How does a small protein grip the side of a row of helices, where oily side chains lie among charged ones? Covering the oily groups frees ordered water, but burying a charge without a partner costs energy. That is the problem posed by this site on a NadR/Ttd14 AAA domain-containing protein. All structures and binding outcomes here are computed, not measured, and may be mistaken.

The target: MKIGFCGTMSVGKTTLVNALAELPEFKDYKFRTERSKYLMELGIPLNTDSTVKGQAVFLAERASELMNDNIITDRTIIDVMAFAKCSKSMYYFEADDFCQFASYMLEEYDYIFYVSPEGVDIENNGVRETDAEYRKEIDDTIQLLLSKYRHRIKNLIEIKGSTEERIKSVKLSVLS

The starting minibinder, 76 residues long: MKIKKILIAKFKDQETGNILYLVLAKVKDDDGNKFLALDLIEMDDDGDLYYVKVEPFAELIDEDLEEQIYEEVRKQ

Here is the predicted structure of the unmutated complex.
């Protein structure tokens, strides 16, 4: 199966995916976690300032992941679409056209798990107000995109709570 | 390889004025294996087409498939 986790920054998504990687039930899965360092080494910004060309590189990373069977990813096509919609370097019509193009890749996922920021108190961990506003903008955009393109997603599941509670939800969904 | 579905989006590179084509192709080989190809193609002001070679982009290894994709891009 092809399983993707989407969610804004600082919601425990990477912690969850790393914990799943330790489970014997997922031993035959490939894991793709945190690609931001690779993009930073290429000089591609990870914030709202990427152009269409920069967003296409992010999209190509997701496409390379989706060429694999039995894969679990720590970002999805939805995340790339959200960054494009929030990009200050793209016109609204460019971002809309990009998202519509990228949305045709959503059918490759068997499951998309939306990692909710609900109940995750990150604003008390020294996050600057600007980072919190961007984090919220991305989350709002993810939710809008999931709603708009729901018809292209085979299985969409919202997961909340502790890492342990989130793991239990994932197992019940994909192993039953 | 045979193209089963192709989608092309056209954008302008604001810095160079070149045209950028994002190409999503669902392809099938002779053994029935299915592949997803995402390509980024740039057209310069002379009309010449170039692949943007970045590590995560798939390169076309099938000369026939490459020709088919260029023909579809030139129709845009």
């Amino acid at each position: 199966m092809k399983i993707g986790f989407c969610g804004t920054m600082s919601v425990g998504k990477t912690t969850l995916v790393n914990a799943l990687a330790e489970l014997p039930e997922f031993k035959d899965y490939k894991f793709r976690t945190e690609r931001s360092k690779y993009l930073m080494e290429l000089g591609i910004p990870l914030n709202t300032d990427s152009t269409v060309k920069g967003q296409a590189v992010f999209l190509a990373e997701r496409a390379s992941e989706l060429m694999n069977d039995n894969i679990i990813t720590d970002r999805t096509i939805i995340d790339v679409m959200a960054f494009a919609k929030c990009s200050k370097s793209m016109y609204y019509f460019e971002a809309d056209d990009f998202c519509q193009f990228a949305s045709y890749m959503l059918e490759e996922y068997d499951y998309i798990f939306y990692v909710s920021p609900e109940g995750v108190d990150i604003e008390n961990n020294g996050v600057r107000e600007t980072d919190a506003e961007y984090r919220k903008e991305i989350d709002d955009t993810i939710q809008l995109l999931l709603s708009k393109y729901r018809h292209r997603i085979k299985n969409l599941i919202e997961i909340k709570g502790s890492t342990e509670e989130r793991i239990k939800s994932v197992k019940l969904s994909v192993l039953s | 390889m045979k193209i089963k579905k192709i989608l092309i989006a056209k954008f302008k590179d604001q810095e160079t004025g070149n045209i950028l084509y994002l190409v999503l192709a669902k392809v099938k080989d002779d053994d029935g294996n299915k592949f997803l190809a995402l390509d980024l193609i740039e057209m310069d002001d002379d009309g010449d087409l170039y692949y943007v070679k970045v590590e995560p982009f798939a390169e076309l290894i099938d000369e026939d498939l490459e020709e088919q994709i260029y023909e579809e891009v030139r129709k845009q």

The binder faces the target with three strands and neighboring loops. Each design is made from the best so far, the current lead, and compared with it.

## Design 1

In terms of binding the target, Phe11→Trp with Leu22→Tyr presumably makes the binder far inferior to the starting design. On strand 1, Phe11 lies against the target's Val52, Glu94, Asp97 and Phe98; on strand 2, Leu22 meets target Ala56, Phe98 and Phe101. The variant cannot be placed reliably, so crowding by the larger rings is only a guess.

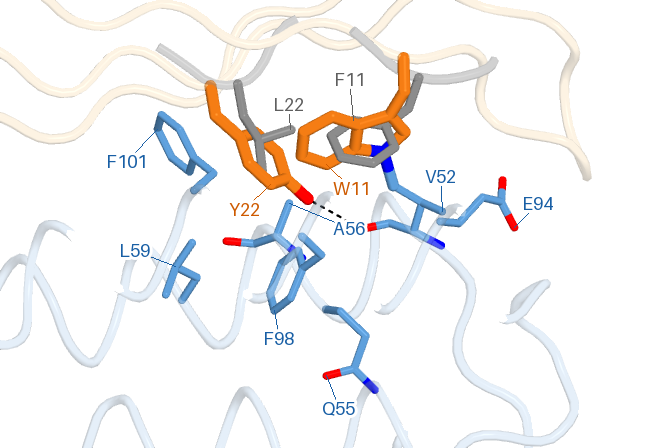
Phe11→Trp and Leu22→Tyr near target Val52, Phe98 and Phe101, with old side chains gray, new ones orange and target residues blue. Only one of the repeated predictions is pictured each time, with dashes for its possible hydrogen bonds; only those that persist from model to model count as bonds in the text.

## Design 2

Lys5→Trp, Phe11→Ala, Leu22→Glu and Val54→Leu leave the predicted hold on the target much looser. Again no trustworthy complex emerges. Lys5 had no lasting contact, and Val54 touched target Val57. Removing the ring at 11 and putting a charge at 22, facing oily side chains, are the likelier culprits.

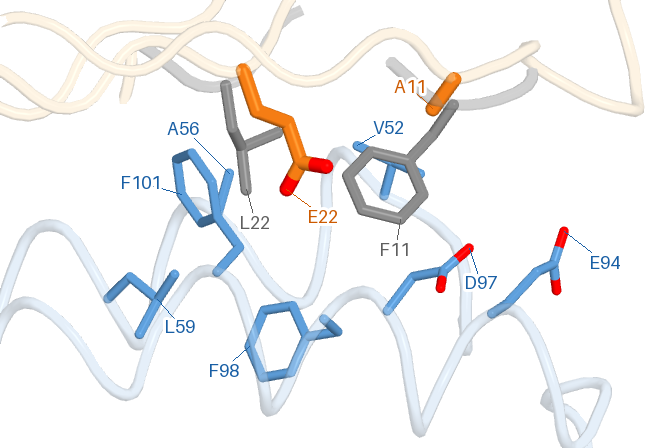
Phe11→Ala and Leu22→Glu near target Val52, Ala56, Phe98 and Phe101.

## Design 3

Should Leu7→His and Phe57→Glu be adopted, the target is expected to be held more tightly. His7, on strand 1, keeps leucine's partners, target Phe101 and Tyr104, and a flat ring may suit these aromatics. In the loop, Glu57 gives up phenylalanine's contacts with target Val57 and Ala60. Binder Leu38 gains target Met105 while other loop contacts fade, so the advantage has no clear explanation. This becomes the current lead.

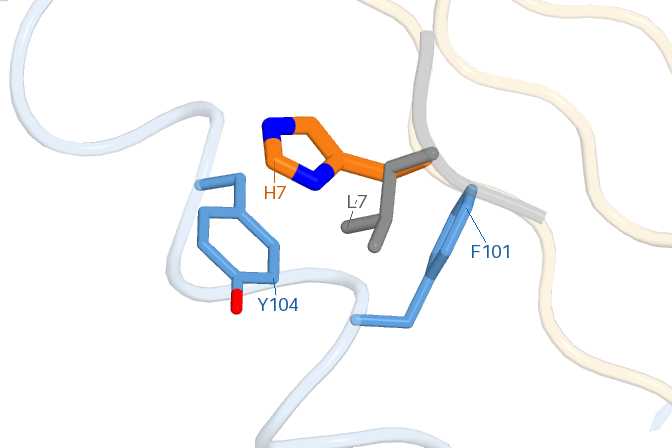
Leu7→His beside target Phe101 and Tyr104.

## Design 4

The variant with Ala9→Leu and Leu36→Glu is predicted to bind less strongly than the current lead. Leu9 reaches beyond target Phe101 to Asp97 and Phe98, but its neighbor Phe11 loses target Glu94 and Asp97. On strand 3, Leu36 rested against target Glu108; Glu36 brings a like charge there. Repulsion and disturbed packing may outweigh the new polar bonds made by binder Glu55.

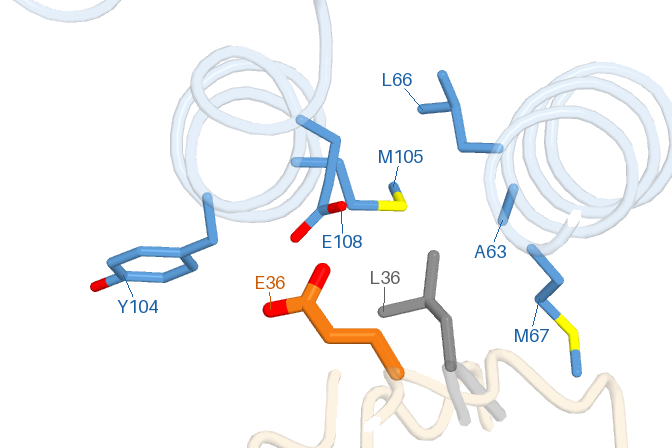
Leu36→Glu near target Leu66, Met67 and Glu108.

## Design 5

With Leu24→Asn and Leu38→Ile, the modelled interaction suffers badly. Leu24, on strand 2, covered target Phe101, Tyr104 and Met105; the polar asparagine keeps only Phe101. On strand 3, Ile38 retains target Met105 and picks up Ala63, but loses Leu59, Ala60 and Phe101. Isoleucine branches nearer the backbone, so shape may matter here as well as oiliness.

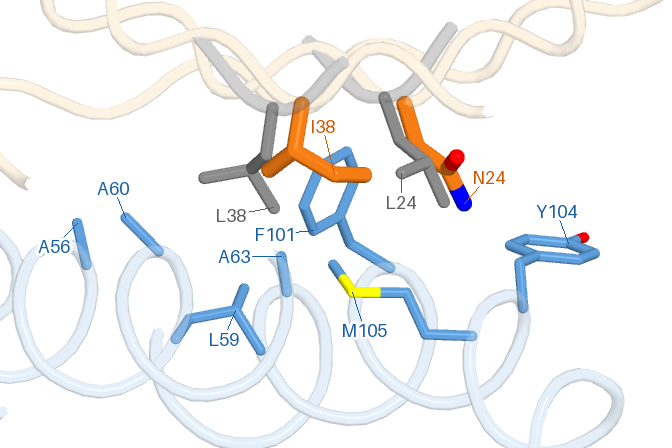
Leu24→Asn and Leu38→Ile near target Leu59, Phe101, Tyr104 and Met105.

## Design 6

Bearing Leu20→Phe and Pro56→Val, the binder has about the same predicted strength. Phe20, on strand 2, adds target Val52 to the existing contact with Lys53. Neither proline nor valine at loop position 56 engages the target steadily. A few contacts appear elsewhere without evident benefit, and the current lead stays.

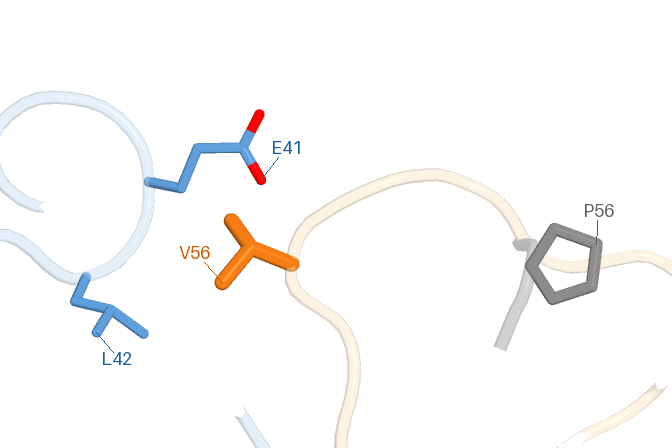
Pro56→Val near target Glu41 and Leu42, with the old binder overlaid on the new pose.

## Design 7

Lys26→Leu, Phe35→His, Leu38→Asn and Lys53→Arg presumably make a far inferior binder. Lys26, on strand 2, loses its salt bridges to target Glu107 and Glu108, and position 35 lets go of target Met67. Asn38 hydrogen-bonds to the backbone of target Ala60 but abandons Leu59 and Phe101, probably a poor trade. Binder position 53 has no persistent contact either way.

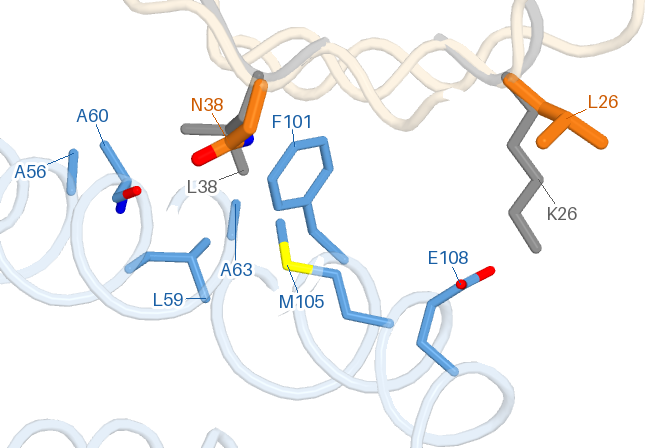
Lys26→Leu and Leu38→Asn near target Ala60, Phe101, Met105 and Glu108.

## Design 8

Leu22→Glu with Leu40→Trp leaves the computed hold much looser, with no dependable binding arrangement. Leu40, on strand 3, only grazed target Lys53 and Ala56. Glutamate at 22 again faces the site of the target's phenylalanines, where its charge would be costly to bury, though the bulky tryptophan may share the blame.

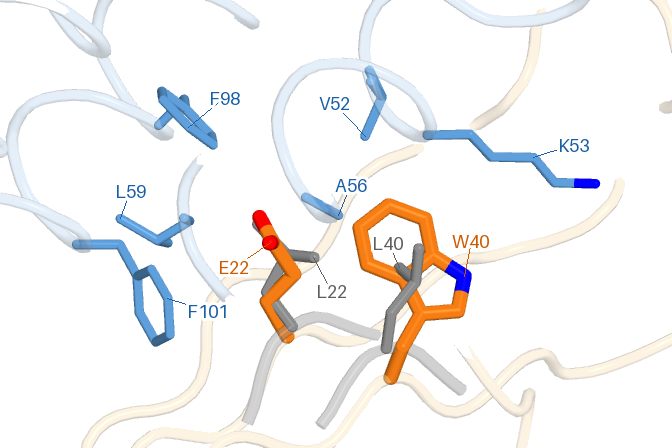
Leu22→Glu and Leu40→Trp near target Lys53, Ala56, Phe98 and Phe101.

## Design 9

Should Gln14→Arg and Val54→Leu be adopted, the prediction is a tighter hold. Gln14, in a loop, merely brushed target Tyr91 and Glu94. The longer, positive arginine forms a salt bridge with Glu94, lies against Tyr91, and hydrogen-bonds to Tyr91 and the backbone of target Ser89. Leu54 reaches target Ala56 and Ala60, where valine had no steady partner in the current lead. Either swap could contribute, and both are carried forward.

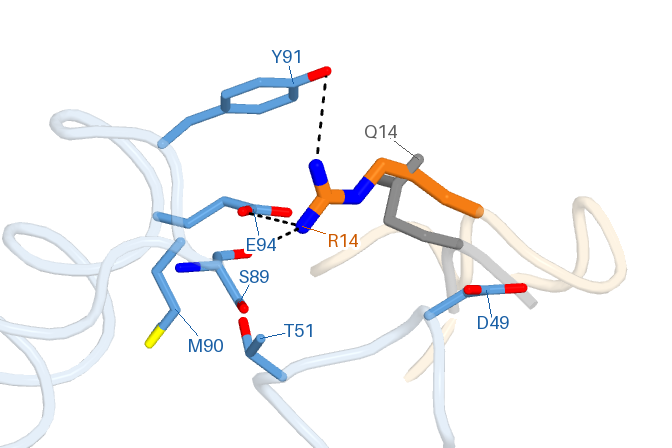
Gln14→Arg near target Ser89, Tyr91 and Glu94.

## Design 10

The variant with Phe11→Leu and Leu22→Phe is expected to bind less strongly. Phe22 keeps the target's phenylalanines and adds Val52 and Ala56. Leu11 gains target Met90 but loses Asp97 and Phe98, while binder Arg14 loses its salt bridge and its earlier hydrogen bonds. The ring's location seems to matter, even with both positions still hydrophobic.

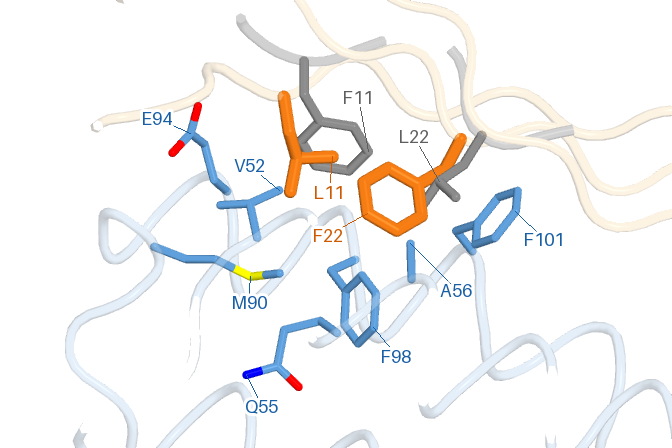
Phe11→Leu and Leu22→Phe near target Val52, Met90, Phe98 and Phe101.

## Design 11

With Ile8→Val and Leu36→Gly, the predicted interaction suffers severely. Position 8 only skims target Phe101 in either form. Leu36 lay against target Met67 and Glu108, whereas glycine scarcely reaches Met67, and neighboring binder Phe35 loses Met67 too. Glycine probably removes packing and may also loosen the strand.

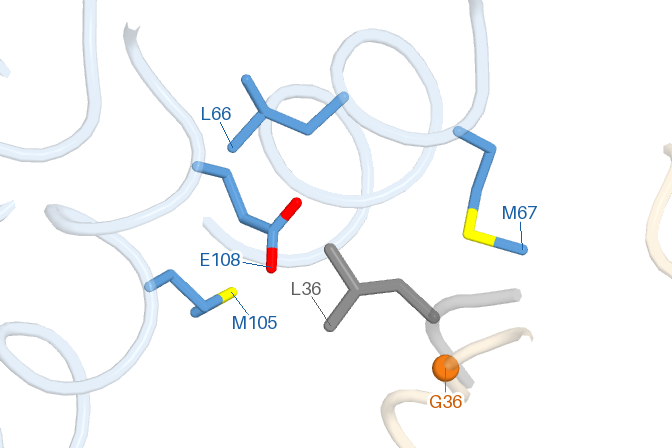
Leu36→Gly near target Leu66, Met67 and Glu108.

## Design 12

Bearing Leu54→Trp and Glu55→Tyr, the binder is predicted to bind less strongly. Tyr55 settles against target Ala60 and Ser64, which glutamate hardly touched. Trp54, however, loses leucine's contacts with target Ala56 and Ala60, perhaps because its broad ring cannot fit there.

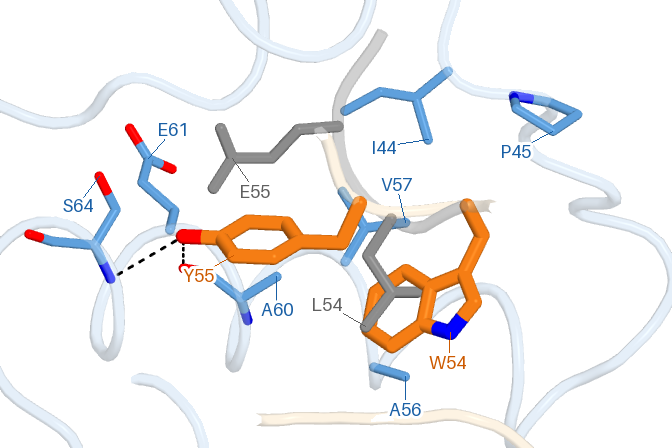
Leu54→Trp and Glu55→Tyr near target Ala56, Ala60 and Ser64.

## Design 13

For binding the target, Lys5→Glu, Asp39→Tyr, Leu40→Arg and Glu55→His presumably make the binder superior to the current lead. Where glutamate made only glancing contact, His55 nestles against target Tyr38, Ala60 and Glu61 and hydrogen-bonds to Glu61. Glu5 just brushes target Tyr104, Tyr39 finds no steady partner, and Arg40 lies against target Lys53 despite their like charges. Histidine is the most plausible contributor, though it is not tested alone. All four swaps are kept.

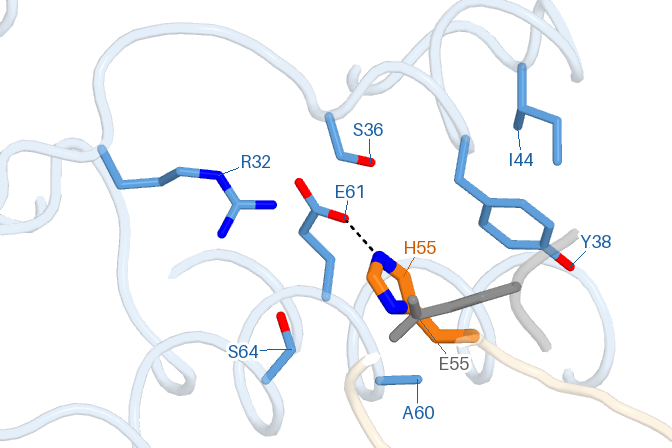
Glu55→His near target Tyr38, Ala60 and Glu61.

## Design 14

Glu5→Arg with Leu36→Pro leaves the modelled hold about as it was. Arg5 forms a salt bridge with target Glu107, while binder Lys26 loses its own. Pro36 keeps contact with target Glu108 and adds Leu66, so a compact nonpolar side chain apparently serves here. Gains and losses may cancel, and the current lead stands.

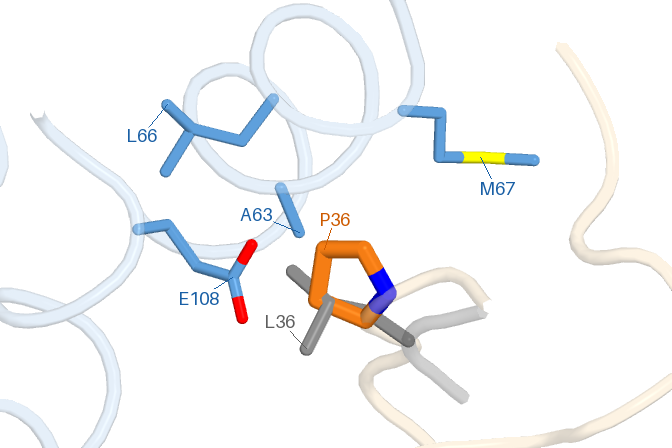
Leu36→Pro near target Leu66, Met67 and Glu108.

## Design 15

Should Phe11→Thr and His55→Glu be adopted, the target is expected to be held more weakly. The small threonine barely reaches target Val52 and Glu94 and loses Asp97 and Phe98. Glu55 touches target Ser64 but surrenders histidine's packing and its hydrogen bond to Glu61. Either loss could account for the decline.

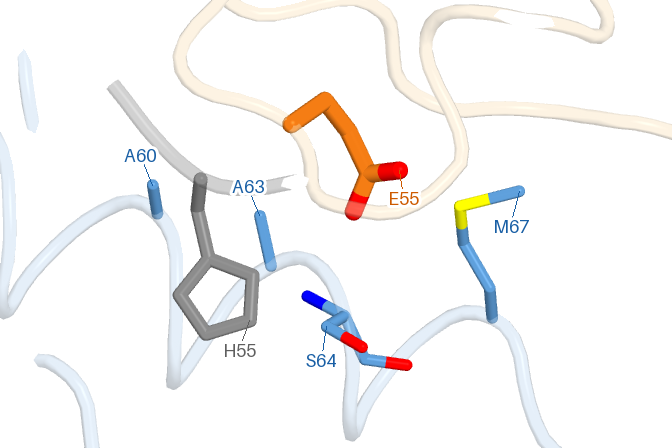
His55→Glu near target Ala60 and Ser64, with the old binder overlaid on the new pose.

## Design 16

The variant with Phe11→Arg, Leu36→Lys, Leu54→Tyr and His55→Asn is predicted to bind far less strongly. Positive charges near target Glu94, Asp97 and Glu108 might look attractive, but the swaps remove side chains that packed there and alter the loop lying on target Ala60. With no reliable complex to inspect, the cause stays open.

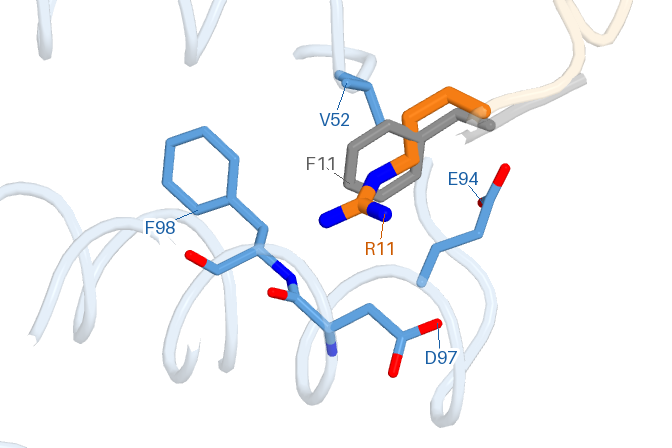
Phe11→Arg near target Val52, Glu94, Asp97 and Phe98, with the variant overlaid on the earlier design's pose.

## Design 17

With Ala9→Asn, Phe11→Val, Leu22→Met and His55→Arg, the computed interaction suffers greatly. Asn9 adds target Asp97, but Val11 and Met22 both lose target Phe98. Arg55 rests on target Ala60 and Ser64, giving up Tyr38 and Glu61 despite a charge that could complement the glutamate. Uncovering Phe98 probably accounts for part of the loss.

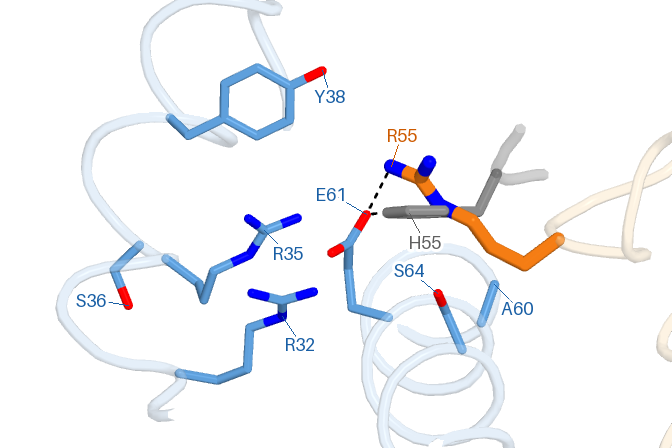
His55→Arg near target Tyr38, Ala60, Glu61 and Ser64.

## What the target wants

The best overall is design 13, predicted to bind far better than the start, with a confidently modelled interface. It carries Lys5→Glu, Leu7→His, Gln14→Arg, Asp39→Tyr, Leu40→Arg, Val54→Leu, Glu55→His and Phe57→Glu.

Its sequence: MKIKEIHIAKFKDRETGNILYLVLAKVKDDDGNKFLALYRIEMDDDGDLYYVKLHPEAELIDEDLEEQIYEEVRKQ

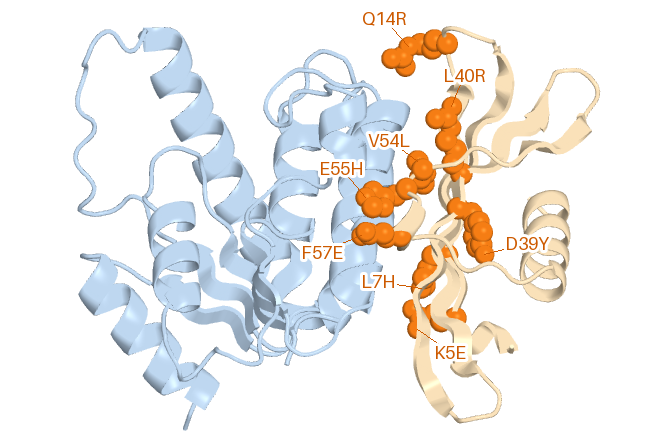
The final complex, with the target pale blue, the binder pale orange and side chains that differ from the start shown as orange spheres.

Swaps always came in groups, so single-position preferences are inferences. The predictions favor a hydrophobic center: binder Phe11 against target Val52 and Phe98, and leucines at 22, 24 and 38 over the patch formed by target Ala56, Leu59, Phe98, Phe101, Tyr104 and Met105. Beside it, they favor Leu54 on the target's alanines and a packing side chain, leucine or proline, at 36.

Around the rim, they favor polar groups with well-placed partners: binder Arg14 at target Ser89, Tyr91 and Glu94, His55 at target Tyr38 and Glu61, and a positive charge, such as Lys26, near target Glu107. Binder His7 sits comfortably against target Phe101 and Tyr104.

They argue against replacing binder Phe11, putting charged or polar groups on the central leucine positions, placing glutamate or glycine at 36, and bringing a large ring to 54.